User: The target is a bacterial DUF5678 domain-containing protein: MEKVSLEQAKRQYAGQWLAFLVTEETPTGELLGHLIAHNRDRKELHRELRKRKVTKAYVTFAGPVVKPGYVVIL
The starting nanobody is: EVQLVESGGGLVQPGGSLTLSCAASGFVSSFFARAWYRQAPGKKRELVAGIDGRGNANYMDSVKGRFTISRDNAKNSVYLQMNSLRAEDTAVYYCATRVQEDYNLYTVWGQGTLVTVSS
How does it sit?

Model: All structures and binding changes here are predicted rather than measured. Numbering is sequential along each chain, not by an antibody scheme. CDR1 and CDR2 lie along target residues Val22 to Thr28. In CDR3, Arg98 pairs with target Glu25, Leu105 rests on target Tyr58, and Gln100 and Tyr103 reach target Val71.

User: Is Tyr103Val likely to gain or lose affinity?

Model: Likely neither; predicted affinity holds. Valine keeps the backbone hydrogen bond to target Val71. Packing on target Val71 and Ile73 goes, as does Gln100's bond to target Lys56, apparently at little cost. The start remains the working design.

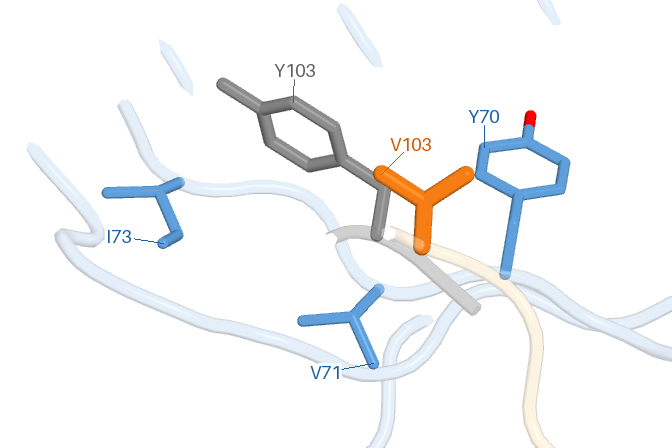
Tyr103Val, old side chain gray and new orange, with target Tyr70, Val71 and Ile73 in blue. Each close-up shows one of several predicted models, with close polar atoms joined by dashes; the description keeps to bonds found in a majority of the models.

User: With Asp52Tyr/Arg98Trp, does the binder hold on any differently?

Model: Yes, its predicted hold is far weaker. Asp52 lay against target Thr26 and Pro27, while Arg98 bonded to target Glu25 and Gly29. No reliable pose emerges. Losing the salt bridge is a plausible cause, but neither edit is tested alone.

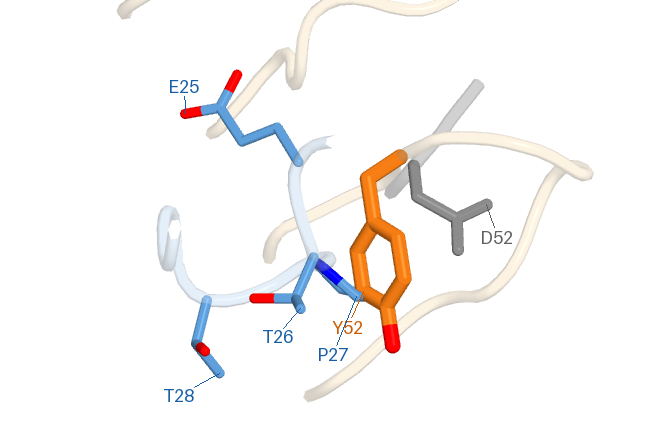
Asp52Tyr, laid onto the earlier pose, beside target Thr26 and Pro27.

User: Up, down or flat: binding after Leu105Thr?

Model: Down, as predicted by the modelling. Threonine is shorter and more polar, so it may cover target Tyr58 less well than leucine, though its placement is uncertain.

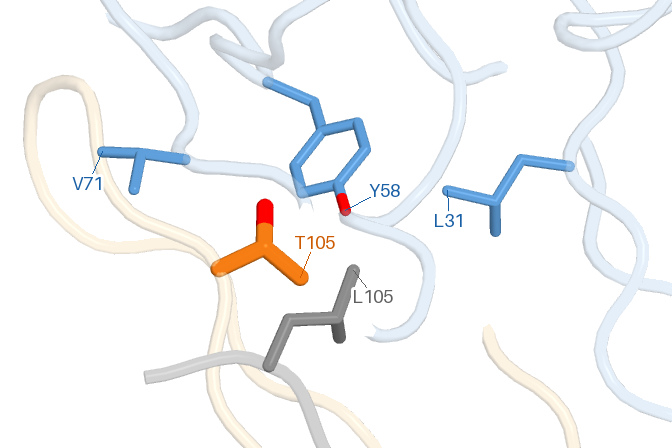
Leu105Thr with target Leu31, Tyr58 and Val71.

User: What affinity change is expected for Gln100Tyr?

Model: A predicted increase, making this the working design. Glutamine contacted target Lys56 and Val71; tyrosine hydrogen-bonds to the target's Val22 backbone and nestles against Val22, Ala57 and Tyr58. The pose shifts: binder Phe31 gains a backbone bond to target Glu25, and Tyr103 leaves target Val71 for a site around His46, Leu49 and Val59. The gain may reflect this whole rearrangement.

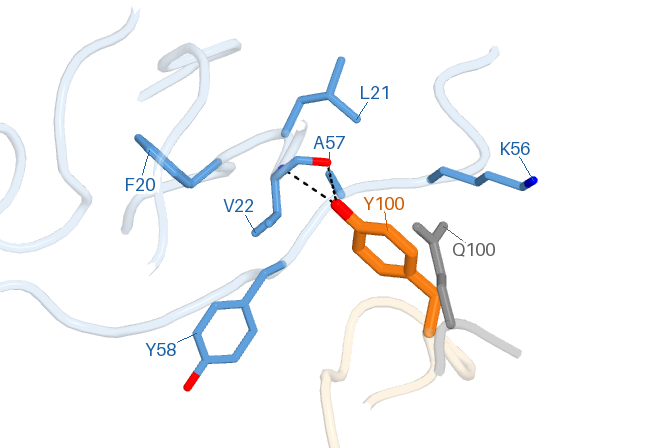
Gln100Tyr, old binder laid onto the new pose, with target Val22, Ala57 and Tyr58.

User: Should Arg98Tyr gain or lose affinity?

Model: It is predicted to lose a great deal, with no dependable pose. Arginine formed a salt bridge with target Glu25, bonded to the Gly29 backbone and touched Leu31. An uncharged ring probably cannot replace that combination.

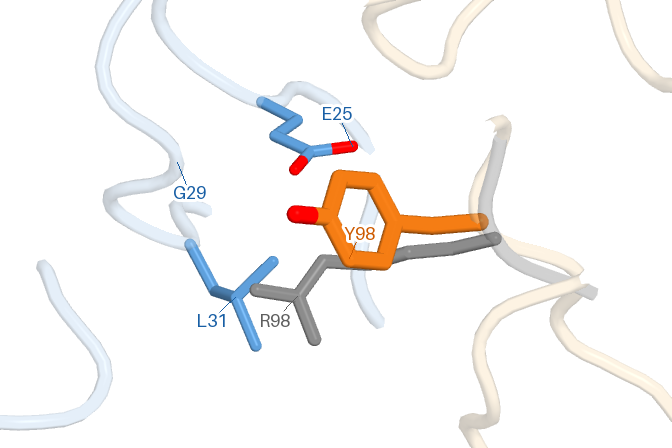
Arg98Tyr, laid onto the earlier pose, with target Glu25, Gly29 and Leu31.

User: Does Tyr103Asp change the hold?

Model: Yes, the modelled hold weakens. Tyrosine lay among target His46, Leu49, Val54 and Val59, a largely nonpolar site that presumably suits a small charged group poorly. The pose shifts, and aspartate's backbone pairs with target Val71 instead.

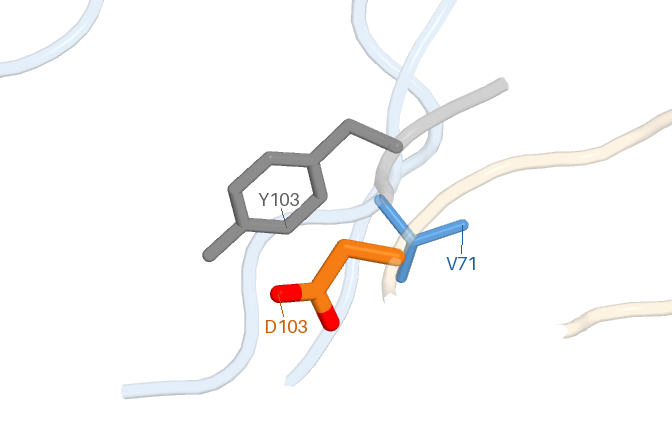
Tyr103Asp, old binder laid onto the new pose, with target Val71.

User: Up, down or flat after Tyr100Met?

Model: Predicted binding goes up, and Met100 enters the working design. It gives up tyrosine's contacts with target Val22 but stays against Ala57 and Tyr58. Binder Asp102 gains a backbone bond to target Ala57, perhaps because flexible methionine lets the loop settle.

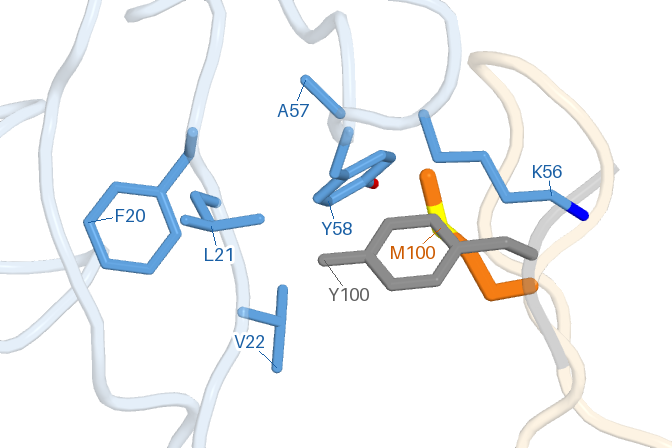
Tyr100Met with target Val22, Ala57 and Tyr58.

User: What change is expected from Phe32His/Ala57Ile?

Model: A large decrease in computed affinity. Histidine trades packing on target Val22 and Glu25 for a hydrogen bond to Glu25, while binder position 57 only grazes target Pro27 either way. Asp102 loses its backbone bond, and binder Arg54 nears the similarly charged target Lys3. Either edit could be responsible.

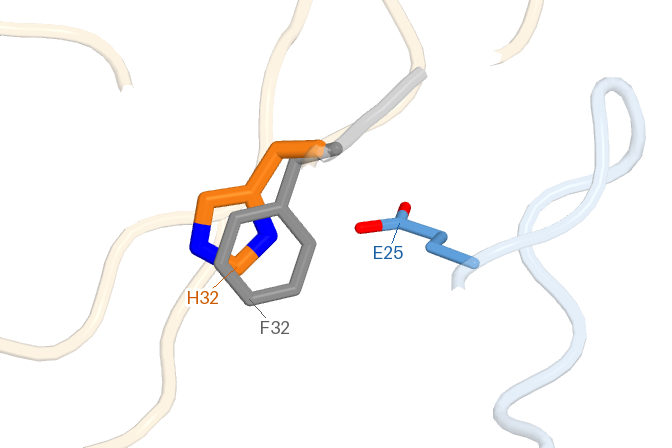
Phe32His, old binder laid onto the new pose, with target Glu25.

User: Is Phe32Thr/Arg54Tyr likely to gain or lose?

Model: It is predicted to lose affinity heavily. The edits remove a ring lying on target Val22 and Glu25 and a salt bridge to target Glu24. Both losses may matter, but the new contacts cannot be placed reliably.

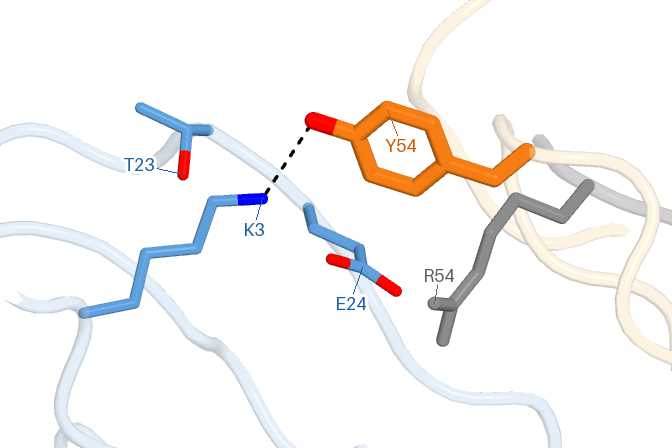
Arg54Tyr with target Lys3, Thr23 and Glu24.

User: If we swap in Met100Phe, does the hold differ?

Model: Yes, it is predicted to be far weaker. The pose shifts, and position 100 moves from target Ala57 and Tyr58 to Val71. Asp102 loses its backbone bond, and Tyr103 leaves target His46. Since tyrosine was accommodated here, a ring may need that hydroxyl's hydrogen bond to sit well.

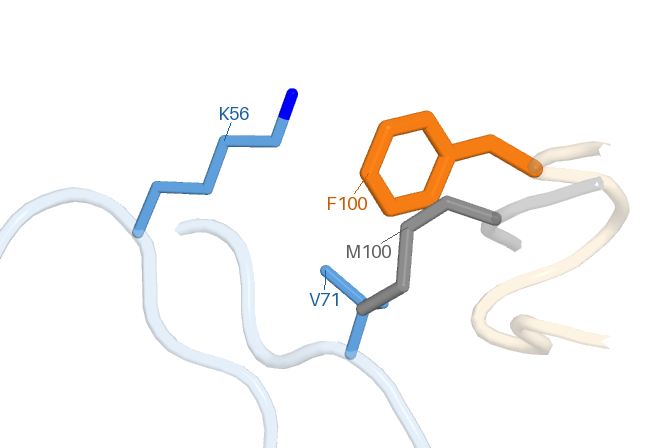
Met100Phe, old binder laid onto the new pose, with target Lys56 and Val71.

User: Up, down or flat for Ala33Gly?

Model: Sharply down in the prediction, with no trustworthy pose. Alanine touched target Glu25 and bonded to it through the backbone. Glycine drops the methyl group and adds flexibility, which may unsettle both contacts.

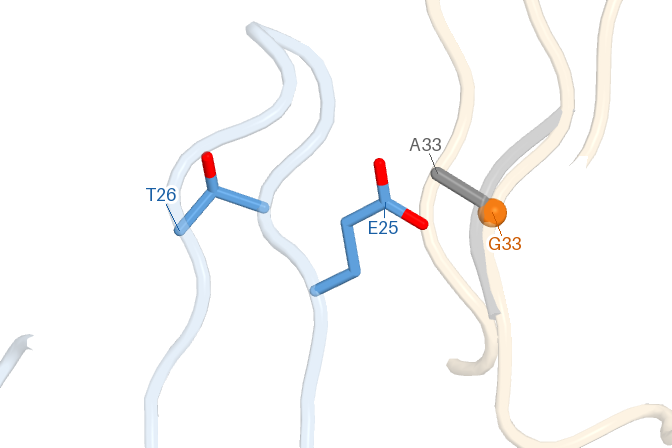
Ala33Gly, laid onto the earlier pose, with target Glu25 and Thr26.

User: What is expected of Met100Gly/Tyr103Phe?

Model: A large drop in predicted affinity. Glycine keeps no stable contact where methionine met target Ala57 and Tyr58. Phenylalanine, lacking tyrosine's hydroxyl, leaves the site around target Val54 for Val71 and Ile73 as the pose shifts. Binder Phe32 and Asp102 also lose contacts. The two edits' effects cannot be separated.

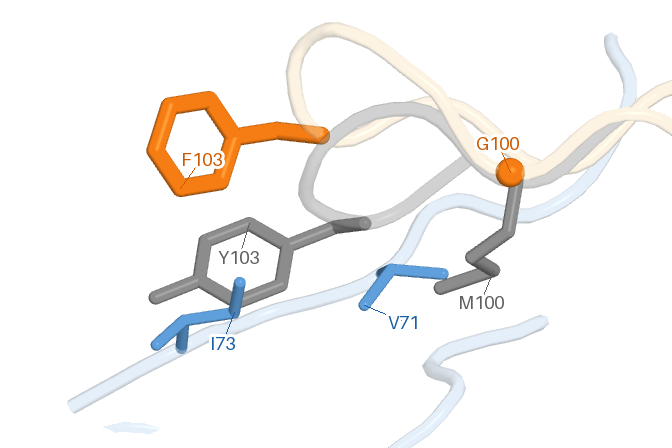
Met100Gly/Tyr103Phe, old binder laid onto the new pose, with target Val71 and Ile73.

User: Would Gly50Trp/Ile51Phe gain or lose affinity?

Model: It is expected to lose substantially. Both original residues just brush target Pro27. Two large rings might crowd that loop or disturb the nanobody itself, but no clear pose is available to tell.

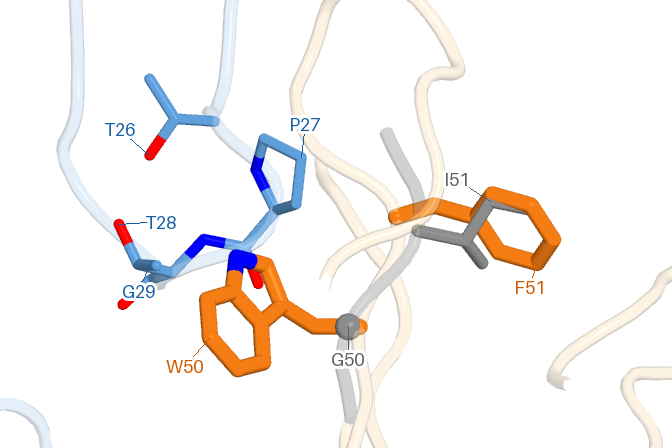
Gly50Trp/Ile51Phe, laid onto the earlier pose, with target Thr26 to Gly29.

User: Does Met100Gln/Asp102Gly hold on any differently?

Model: Yes, it is predicted to hold better, and it becomes the working design. Glutamine only skims target Lys56, Ala57 and Tyr58, while glycine keeps the backbone bond to target Ala57. The contacts do not explain the gain; glycine may ease the loop's turn.

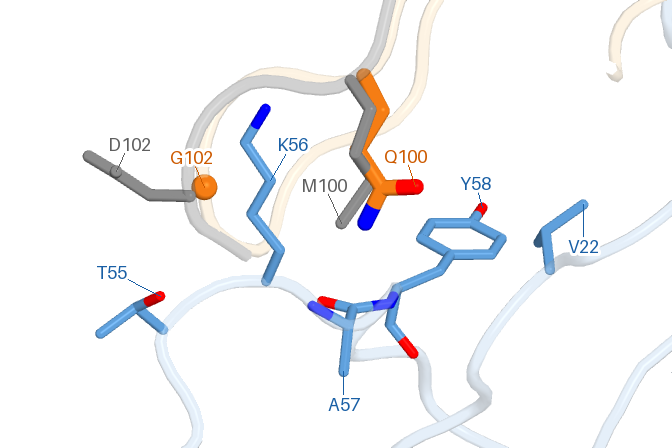
Met100Gln/Asp102Gly with target Lys56, Ala57 and Tyr58.

User: Up, down or flat with Asn58Ser/Tyr103Ile?

Model: Computed binding is down. Serine hardly reaches target Pro27 and Thr28, where asparagine rested. Isoleucine retains the packing and backbone bond at target Val59 but loses tyrosine's other contacts, and Gly102's backbone bond goes too. Either smaller side chain could contribute.

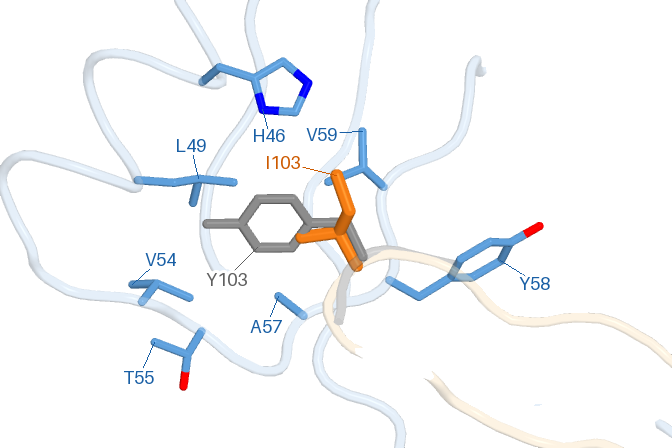
Tyr103Ile with target His46, Leu49, Val54 and Val59.

User: What affinity change is expected for Gly50Met?

Model: None to speak of is predicted, so the working design keeps glycine. Where glycine grazed target Pro27, methionine lies across Pro27, Thr28 and Gly29. Binder Asn58 loses its contact with Thr28, possibly cancelling any benefit.

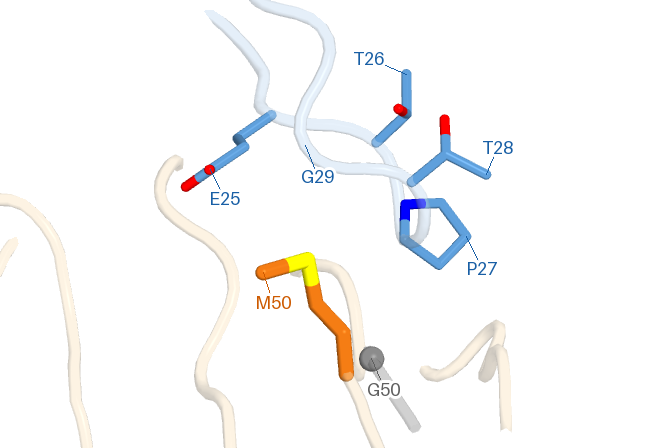
Gly50Met with target Pro27, Thr28 and Gly29.

User: Is Phe31Gln/Leu105Ser likely to gain or lose?

Model: A large loss of affinity is predicted. Phe31 rested on target Thr23 and made a backbone bond with Glu25; glutamine scarcely meets that strand. Serine keeps leucine's contact with target Tyr58 but not Leu31, and Arg98 loses its bond to target Gly29. Reduced nonpolar packing at either position could explain it.

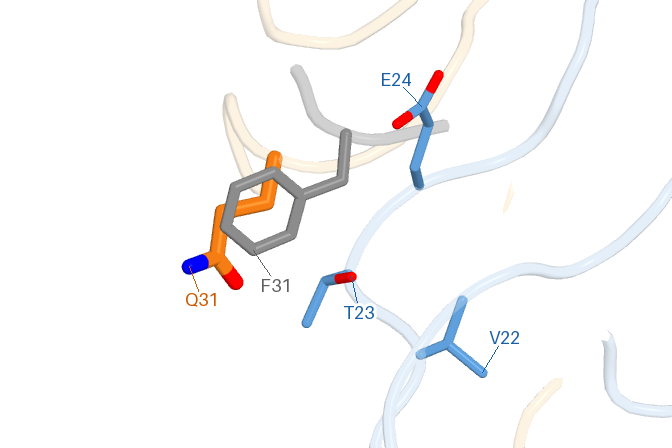
Phe31Gln with target Val22, Thr23 and Glu24.

User: Which design ranks highest overall?

Model: The working design from the Met100Gln/Asp102Gly trial: EVQLVESGGGLVQPGGSLTLSCAASGFVSSFFARAWYRQAPGKKRELVAGIDGRGNANYMDSVKGRFTISRDNAKNSVYLQMNSLRAEDTAVYYCATRVQEGYNLYTVWGQGTLVTVSS

Position 100 has returned to glutamine, so Asp102Gly alone separates it from the start. That one difference gives far better predicted binding, with a confidently modelled interface.

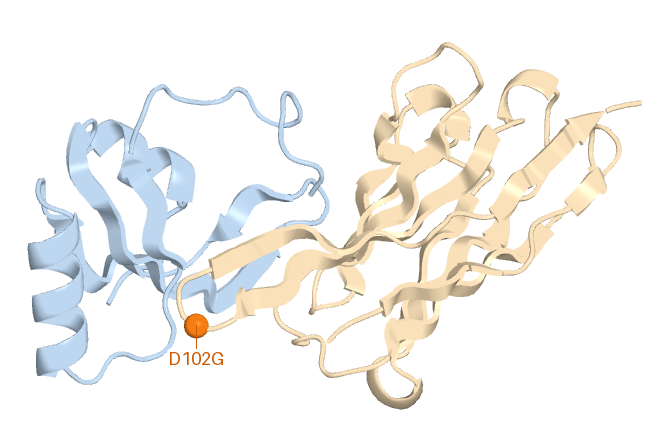
The final complex, target pale blue and binder pale orange, with Asp102Gly marked by orange spheres.

User: What does this target want from a binder?

Model: The predictions favor two anchors. Around target Glu25, they favor positively charged Arg98 and small Ala33. Aromatic Phe31 and Phe32, with Asp52, Arg54 and Asn58, line the same stretch, though their evidence comes only from paired edits.

At the other anchor, they favor Tyr103 against target His46, Leu49 and Val59, hydrogen-bonded to the target's Val54 and Val59 backbones. Flexible Gly102 pairs with target Ala57, and nonpolar Leu105 covers target Leu31 and Tyr58. Binder position 100 depends on its neighbor: with Asp102, methionine ranks above tyrosine and tyrosine above glutamine, but with Gly102, glutamine serves well.

The predictions argue against tyrosine at binder position 98, glycine at 33, phenylalanine at 100, aspartate at 103, small polar residues at 105, and paired bulky rings at 50 and 51.